# Mutating a minibinder against a Knr4/Smi1-like protein

The binder covered a largely acidic surface of a Knr4/Smi1-like domain-containing protein from Planococcaceae, where glutamate- and aspartate-rich loops lay beside a helix with exposed hydrophobic side chains. All structures and binding effects here were computed, and none was measured.

Target sequence: MQEIIQLLETNKKGVEESAIRETEQKLNIRFPDQYVQLFKLTNGPEVGEWTLFPIKDPKNMKKTWDDVVRQNEEVLDGEISKNLIAIAEDGTGDYLCLKVEDGKVGDPVYLWLHETDETEELAPTLKDFIFIAQEELEDFDECIW

Starting binder, 71 residues: PRRRRRRRRDDDDYDDLEDDEYYQRYRRRQANRARRRQPGWRNTPEGRRKRARRERLRMLYLRRQGLLPPQ

This is the structural model for those sequences.
């Protein structure tokens, strides 16, 4: 995970595991290990054009006001399938999600498309997604003309 | 009134925000979400760029999986 942090342009601090566990309890889920490892190092980083929702942090309430629980329970209530947990946005109304089965969250990262209510896999793990999104960011910068 | 609440409850969600500052941030977040859901946005220059970037993400994923689609 250290290599991933260097790839991301972030100065955001990580959160303590207890804050992550409180979020898991509120959502009635268990996050994948890669999600937990990432957020212990940096809370709510930007990955390519995606902004990951922060874990609510008692030590930084202002910057975590719009946390992952609020996004799923208030903003998206009734709009996405209950087997999805939204973890990021890019300003389009679409969301990156993880899939939930019996409270257990899978490793793959999905894109939920709000216009069609379709879900498609974008990466087999969060770490892979970060590599893919950063490679796309570099390609995009070369292709703008 | 300008405030949504006269006084915050003792919730940890809002301890550091004044009522007016909290209300303005909340309204801004709601407006941003509503804007992101407008269908006409897809056909703006920004929306078209987003679709192209999404296709590149799909291509990169398929390449990593060994399932690269025809170009």
């Amino acid at each position: 995970m250290q290599e991933i942090i260097q790839l991301l342009e972030t100065n955001k601090k990580g959160v303590e595991e207890s804050a992550i566990r409180e979020t898991e309890q509120k959502l009635n889920i268990r996050f994948p290990d890669q999600y937990v490892q990432l957020f212990k190092l940096t809370n709510g980083p930007e990955v390519g054009e995606w902004t990951l929702f922060p874990i609510k942090d008692p030590k930084n309430m202002k910057k975590t006001w719009d946390d992952v629980v609020r996004q799923n329970e208030e903003v998206l209530d009734g709009e996405i399938s209950k087997n999805l947990i939204a973890i990021a946005e890019d300003g389009t109304g679409d969301y990156l999600c993880l899939k939930v089965e019996d409270g257990k969250v899978g490793d793959p990262v999905y894109l939920w498309l709000h216009e069609t209510d379709e879900t498609e896999e974008l990466a087999p793990t969060l770490k892979d997604f970060i590599f893919i999104a950063q490679e796309e960011l570099e390609d995009f910068d070369e292709c703008i003309w | 009134p300008r405030r949504r609440r006269r006084r915050r409850r003792d919730d940890d969600d809002y301890d550091d925000l004044e009522d007016d500052e909290y209300y303005q941030r909340y309204r801004r977040r709601q407006a941003n979400r509503a804007r992101r859901r407008q269908p006409g946005w897809r056909n703006t220059p920004e929306g078209r760029r987003k679709r192209a970037r999404r296709e590149r993400l799909r291509m990169l994923y398929l390449r990593r999986q060994g399932l690269l689609p025809p170009q």

The binder's third helix made most of the starting contacts, reaching target residues Glu49, Asp90, Asp94, Ile132 and Glu136, among others. Each mutant was compared with its parent, the best design up to that point. Headings and mutations name binder residues.

## 1. Lys50 and Arg53

Lysine 50 to glutamate and arginine 53 to asparagine altered the third helix. Both original residues formed salt bridges with target Glu49, while Lys50 also paired with target Asp90 and Arg53 with target Glu136.

Predicted affinity diminished, and the parent stayed. The mutant had no reliable placement on the target. Removing positive charge and adding a carboxylate beside this acidic patch probably hurt, though the mutations could not be separated.

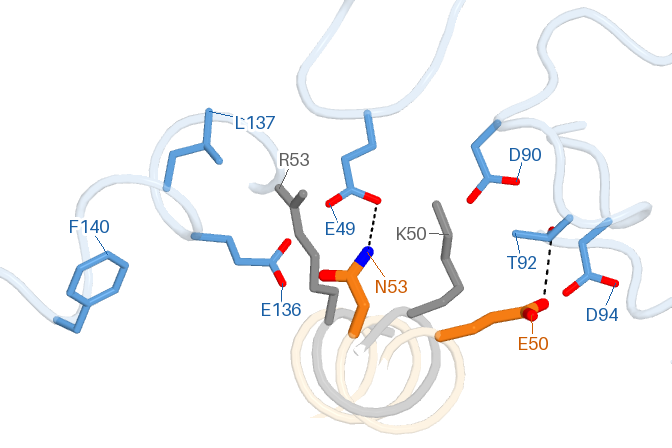
Lysine 50 to glutamate and arginine 53 to asparagine near target Glu49, Asp90 and Glu136, with old side chains gray, new ones orange and target residues blue. Each close-up shows one of several predicted models, with close polar atoms joined by dashes; the discussion ignores those that don't recur across predictions.

## 2. Asn32

Asparagine 32 to arginine replaced a second-helix residue with no consistent target contact.

Our calculations indicated that this favored complex formation, so the mutant became the parent. The binder shifted, and Arg32 only grazed target Thr51 and Gly91. Extra positive charge may have suited the acidic surface, but such light contacts explained little.

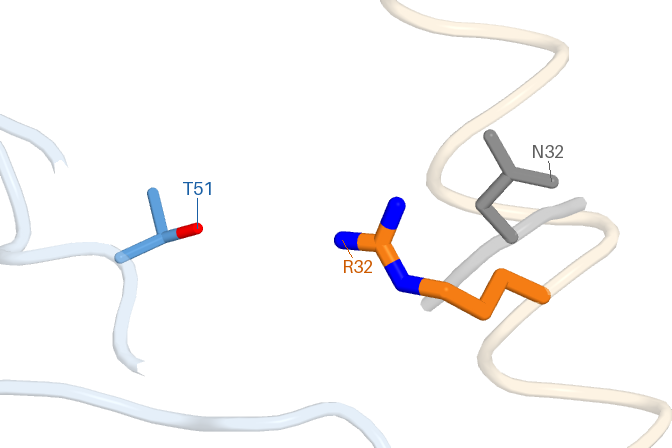
Asparagine 32 to arginine near target Thr51, with the old binder overlaid on the new pose.

## 3. Asp11, Tyr14, Arg25 and Leu68

This mutant combined aspartate 11 to asparagine, tyrosine 14 to tryptophan, arginine 25 to tyrosine and leucine 68 to isoleucine. Asp11 and Leu68 had no lasting contacts. Tyr14, in a loop, lay against target Lys12, while Arg25 paired with target Glu46 but sat near the like-charged Lys12.

Contact with the target was predicted to strengthen, and all four were carried forward. Binder Asn11 hydrogen-bonded to the target backbone at Leu8 and Glu46. Trp14 spread across target Lys12, Pro54, Lys63 and Thr64, Tyr25 hydrogen-bonded to target Glu46, and Ile68 stayed clear. Broader packing and less repulsion plausibly helped, but no single mutation could be credited.

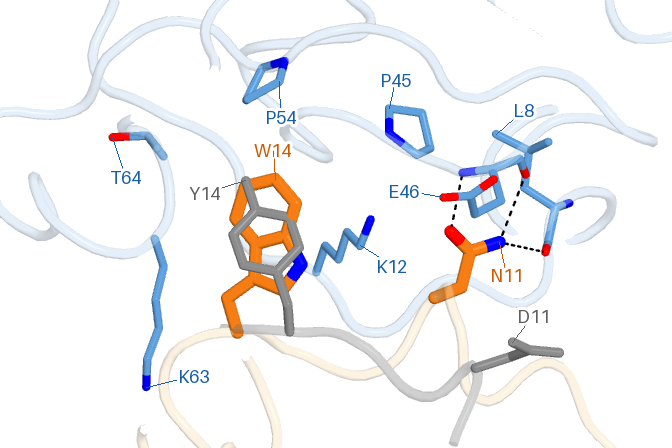
Tyrosine 14 to tryptophan and aspartate 11 to asparagine among target Leu8, Lys12, Glu46 and Lys63.

## 4. Arg36

Arginine 36 to alanine shortened a second-helix side chain that paired with target Glu49 and touched the target loop from Asp90 to Thr92.

The mutant was expected to bind about as tightly, and the parent stayed. Ala36 retained only the packing against target Thr92. A new salt bridge between binder Arg29 and target Glu89 may have compensated.

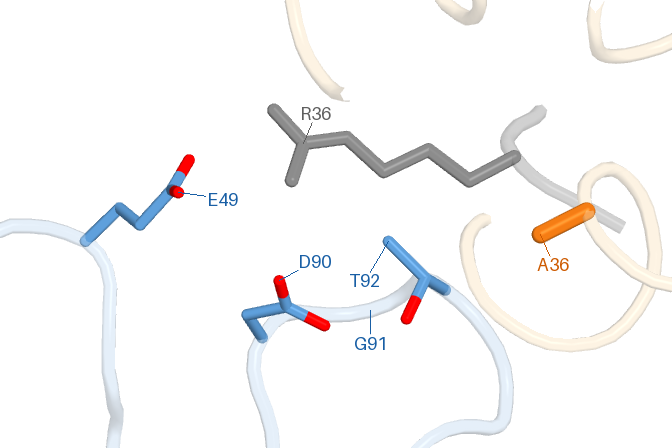
Arginine 36 to alanine beside target Glu49, Asp90, Gly91 and Thr92.

## 5. Gln65

Glutamine 65 to methionine changed a residue late in the third helix that rested on target Pro124.

Computed affinity turned out essentially unchanged, so the mutation was not kept. Met65 rested on the same proline, suggesting that a more hydrophobic side chain offered little here.

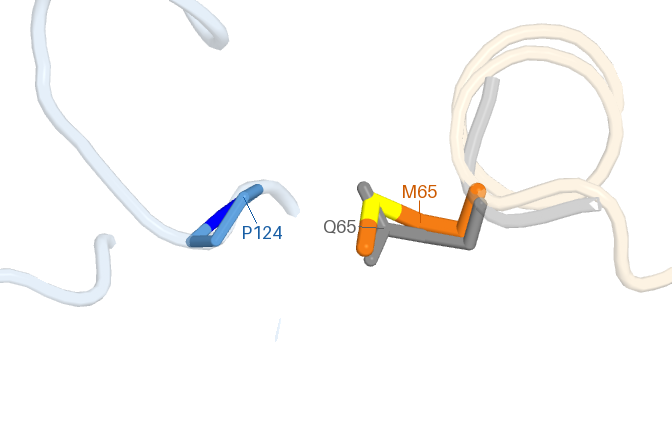
Glutamine 65 to methionine next to target Pro124.

## 6. Arg36 and Arg53

Arginine 36 to histidine came with arginine 53 to methionine. Both arginines paired with target Glu49, and Arg53 also paired with target Glu136 and leaned on Phe140.

After these mutations, predicted affinity was far lower, and both were dropped. His36 still touched target Gly91 and Thr92, and Met53 packed against target Ala133 and Glu136, but their salt bridges were gone. Since position 36 had tolerated alanine, losing Arg53 was the likelier cause, though histidine was never tested alone.

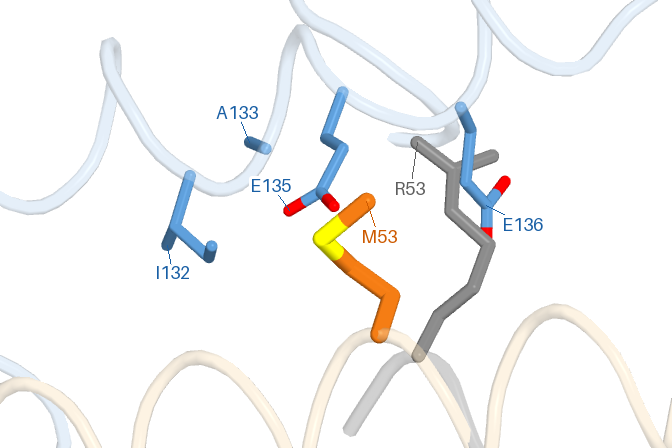
Arginine 53 to methionine near target Ala133 and Glu136, with the old binder overlaid on the new pose.

## 7. Asp13

Aspartate 13 to asparagine neutralized a loop residue that lay along target Asn11 and Lys12 and formed a salt bridge with target Lys13.

Modelled affinity fell below that of the parent, which was retained. Binder Asn13 touched only target Asn11. Because the side chains are similar in size, the lost charge probably mattered at this basic spot.

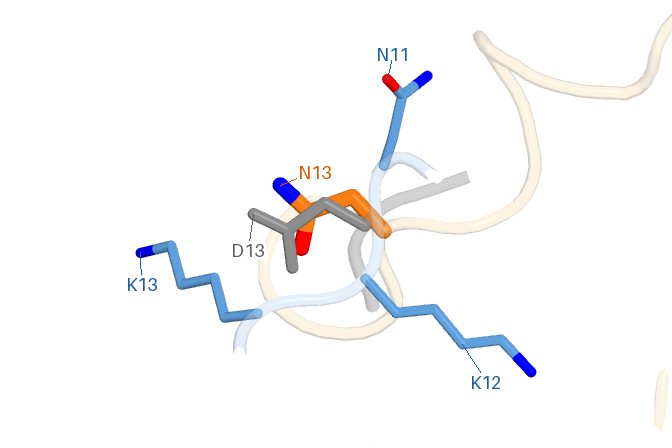
Aspartate 13 to asparagine beside target Asn11, Lys12 and Lys13.

## 8. Asp10 and Arg36

Aspartate 10 to arginine was combined with arginine 36 to alanine. Asp10, in the first helix, sat close to the like-charged target Glu46, while Arg36 still paired with target Glu49.

The calculations indicated that the pair favored complex formation, and both entered the parent. Arg10 packed against target Glu46 and hydrogen-bonded to the Gly48 backbone, while Ala36 touched target Thr92. The alanine alone had been neutral on this same parent, so the gain probably came from reversing the charge beside Glu46.

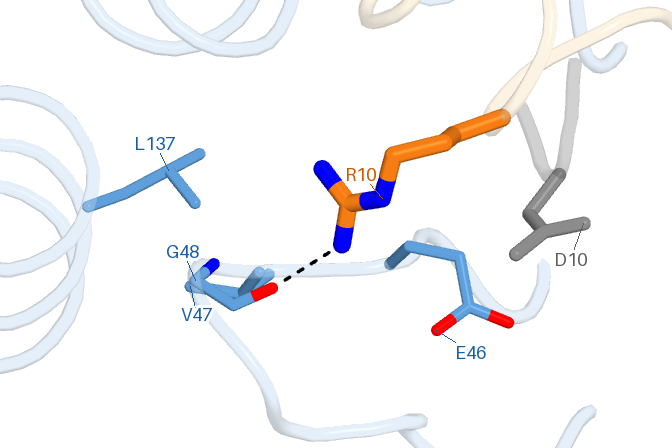
Aspartate 10 to arginine near target Glu46, Val47 and Gly48.

## 9. Arg37 and Arg49

Arginine 37 to leucine and arginine 49 to isoleucine affected the second and third helices. Neither arginine consistently touched the target in this parent.

Contact was predicted to strengthen, and both mutations were adopted. Leu37 settled against target His114, and Ile49 against target Phe140. Nonpolar side chains probably suited these rings, though their separate contributions remained unknown.

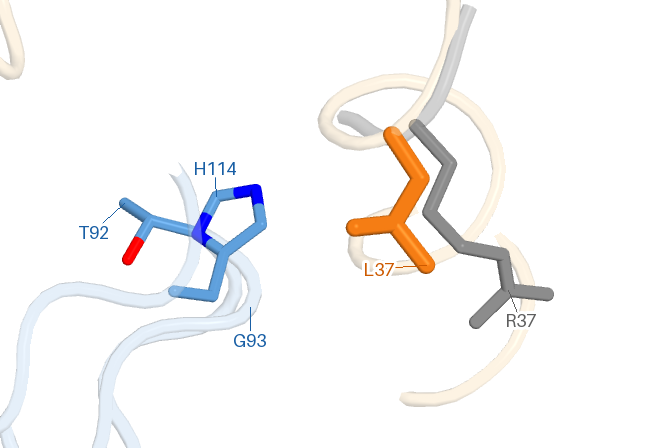
Arginine 37 to leucine near target Thr92, Gly93 and His114.

## 10. Arg28

Arginine 28 to phenylalanine changed a second-helix residue that made no persistent target contact.

The mutant was expected to bind more tightly and became the parent. Phe28 also stayed off the target, so its own contacts offered no explanation. Any benefit was presumably indirect: binder Asp15, for example, gained a salt bridge with target Lys63.

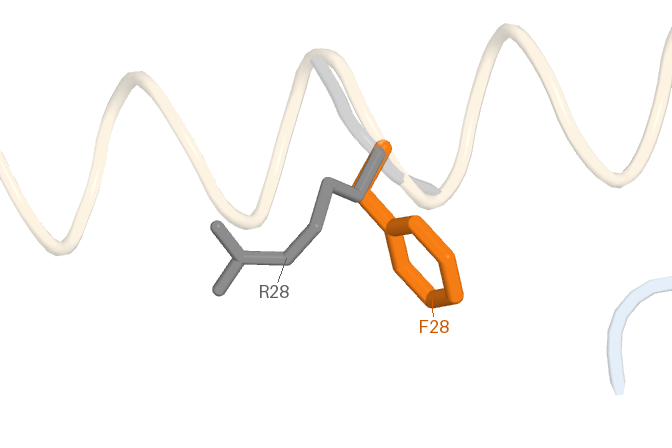
Arginine 28 to phenylalanine, with no target residue close enough to draw.

## 11. Trp14 and Tyr61

Tryptophan 14 to aspartate accompanied tyrosine 61 to glutamine. Trp14 lay against target Lys12 and Lys63. Tyr61, in the third helix, hydrogen-bonded to target Glu121 and covered Leu122, Ala123 and Ile132.

Predicted affinity turned out lower, and the parent stayed. Asp14 held target Lys63 but lost Lys12, and Gln61 kept only target Ala123 and Ile132. The reduced packing from either missing ring could have been responsible.

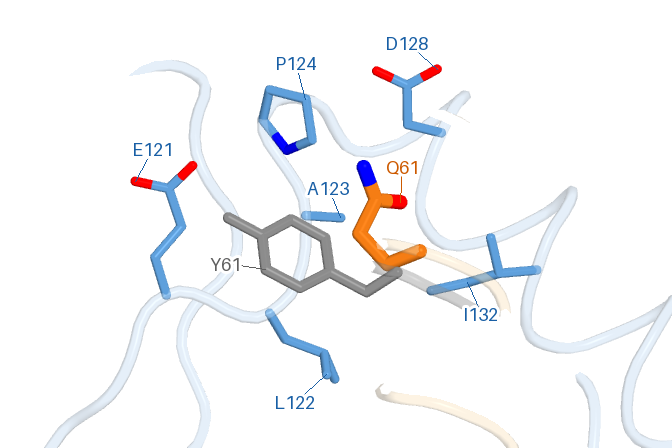
Tyrosine 61 to glutamine near target Glu121, Leu122, Ala123 and Ile132.

## 12. Arg56

Arginine 56 to glutamine neutralized a third-helix residue that packed against target Glu136 and paired with Asp139.

Afterward, computed affinity was about the same, and the mutation was set aside. Gln56 kept the packing and hydrogen-bonded to target Asp139, so a neutral donor apparently sufficed.

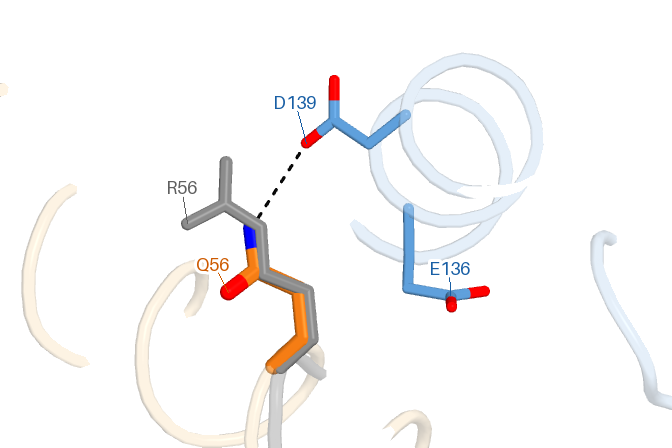
Arginine 56 to glutamine beside target Glu136 and Asp139.

## 13. Arg33

Arginine 33 to leucine removed a second-helix side chain that hydrogen-bonded to target Tyr95.

The mutant retained roughly the parent's predicted affinity and did not replace it. Leu33 merely brushed target Tyr95 and the loop from Gly91 to Gly93, suggesting that the hydrogen bond had contributed little.

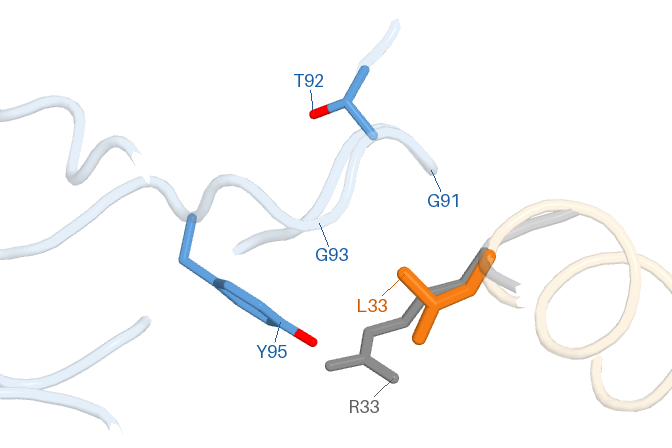
Arginine 33 to leucine near target Gly91, Thr92, Gly93 and Tyr95.

## 14. Asp12, Asp13, Arg33 and Arg56

This mutant carried aspartate 12 to tyrosine, aspartate 13 to glutamine, arginine 33 to tyrosine and arginine 56 to isoleucine. Asp12 skimmed target Asn11 and Lys12. Asp13 paired with target Lys13, Arg33 bonded to target Tyr95, and Arg56 paired with target Asp139.

Our calculations indicated that this set strongly disfavored complex formation, and it was discarded. Tyr12 and Gln13 lost hold of the target, while Tyr33 touched target Gly93 and Ile56 touched target Glu136. Losing Asp13 fit the earlier asparagine result, but the other mutations may have added to the cost.

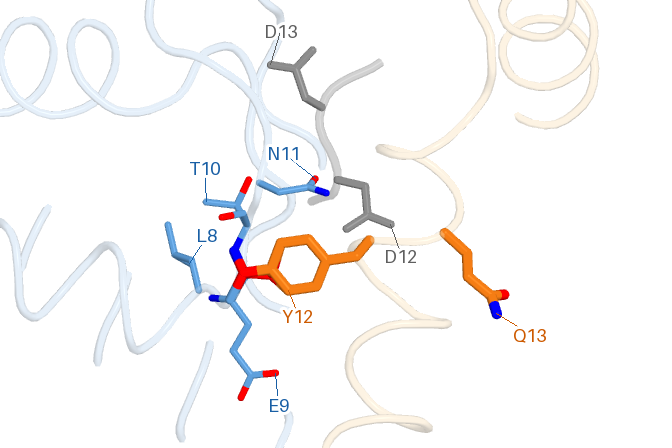
Aspartate 13 to glutamine and aspartate 12 to tyrosine near target Leu8 to Asn11, with the old binder overlaid on the new pose.

## 15. Tyr22

Tyrosine 22 to glutamine replaced a second-helix ring that lay on target Lys63 and hydrogen-bonded to the target backbone at Trp65 and Asp66.

Contact was predicted to weaken, so the tyrosine stayed. Gln22 still touched target Lys63 and bonded to its backbone instead. The shorter side chain probably could not span this stretch as tyrosine had.

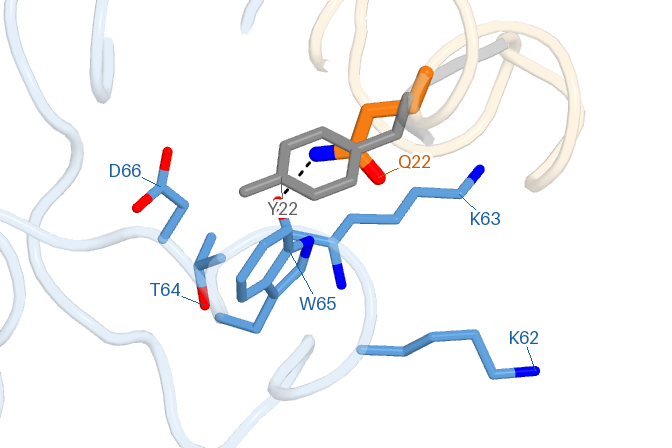
Tyrosine 22 to glutamine along target Lys63, Trp65 and Asp66.

## 16. Trp14

Tryptophan 14 to glutamine changed only the loop residue resting on target Lys12 and Lys63.

The mutant was expected to bind less tightly and was dropped. Gln14 made no stable contact, and binder Arg10 lost target Glu46 and Gly48. The broad indole ring probably anchored this region by packing against the lysines' hydrocarbon stems.

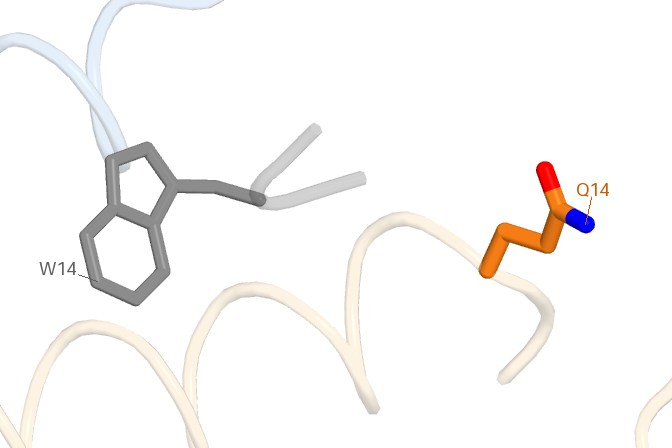
Tryptophan 14 to glutamine, with the old binder overlaid on the new pose and no target residue close enough to draw.

## 17. Asp13

Aspartate 13 to lysine reversed the charge of the loop residue paired with target Lys13.

Modelled affinity turned out lower, and the parent stayed. The new lysine had no regular contact with the target. Repulsion was possible, but neutral asparagine had also fared worse, making the missing carboxylate the simplest shared explanation.

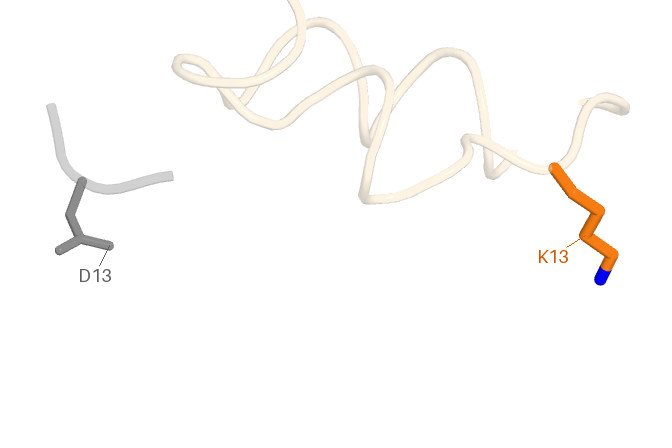
Aspartate 13 to lysine, with the old binder overlaid on the new pose and no target residue close enough to draw.

## 18. Arg10, Tyr22, Arg29 and Arg64

The mutations were arginine 10 to leucine, tyrosine 22 to proline, arginine 29 to leucine and arginine 64 to alanine. On the target, Arg10 paired with Glu46, Arg29 with Asp66 and Glu89, and Arg64 with Asp128, while Tyr22 bonded to the Trp65 and Asp66 backbone.

After these mutations, predicted affinity was lower, and none was kept. Leu10 retained a backbone bond to target Lys12, and Pro22 still touched target Lys63. Leu29 and Ala64 only grazed the surface. The lost salt bridges and hydrogen bonds probably contributed, in unknown shares.

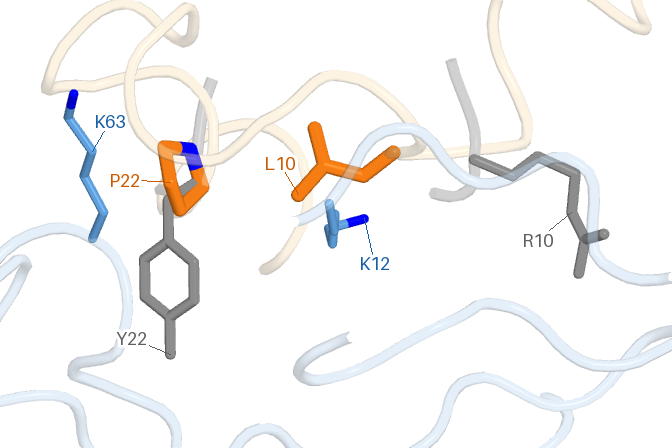
Arginine 10 to leucine and tyrosine 22 to proline near target Lys12 and Lys63, with the old binder overlaid on the new pose.

## 19. Tyr25

Tyrosine 25 to proline altered a second-helix residue that hydrogen-bonded to target Glu46 and Thr51.

Predicted affinity diminished sharply, and the parent was retained. Pro25 did not engage the target. Besides removing the hydroxyl, proline may have distorted the helix, since it lacks a backbone amide hydrogen.

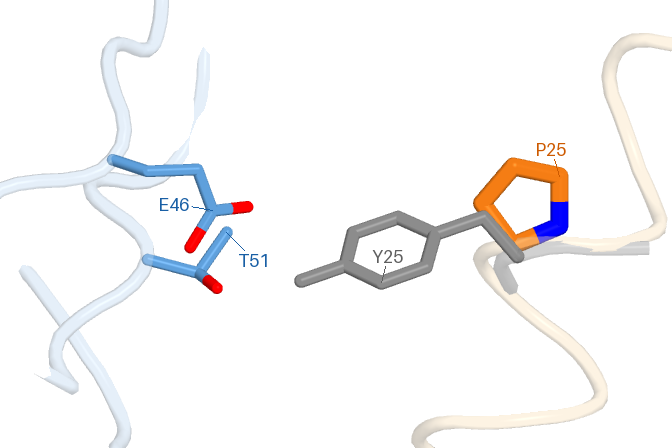
Tyrosine 25 to proline near target Glu46 and Thr51.

## The resulting design

Mutant 10 was best overall, with a confidently modelled interface and far better predicted binding than the start. It accumulated the mutations of mutants 2, 3, 8, 9 and 10.

Final binder: PRRRRRRRRRNDDWDDLEDDEYYQYYRFRQARRARALQPGWRNTPEGRIKRARRERLRMLYLRRQGLIPPQ

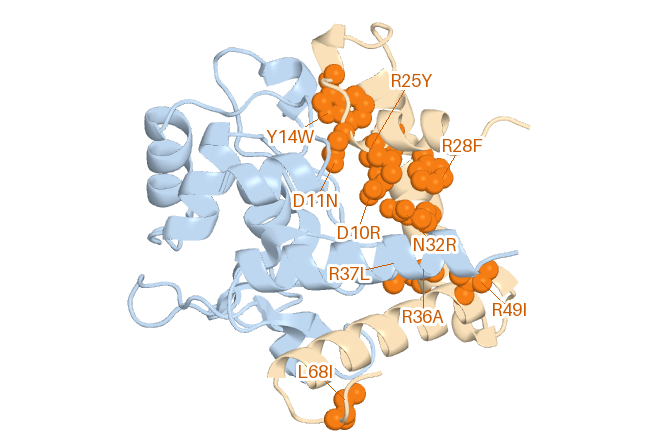
The whole final complex, with the target pale blue, the binder pale orange and side chains that differ from the start as orange spheres.

## What this target wants

The predictions favored positive charge facing the target's acidic clusters: binder Arg10 beside Glu46, and binder Lys50 and Arg53 around Glu49, Asp90 and Glu136, although these were changed only in combinations. Binder Arg54, Leu57 and Arg58 also carried the third helix's interface but were never varied.

The target's lysines called for different chemistry, with aspartate favored at binder position 13 and tryptophan at 14. Tyrosines at binder positions 22 and 25 supplied both packing and hydrogen bonds. Binder Leu37 and Ile49 were favored as a pair against target His114 and Phe140, while binder positions 33, 36, 56 and 65 each tolerated a substitution.

The predictions argued against removing the charge at binder position 13, stripping the third helix of its central positive charges, trading the rings at 14 or 22 for glutamine, and putting proline into the second helix.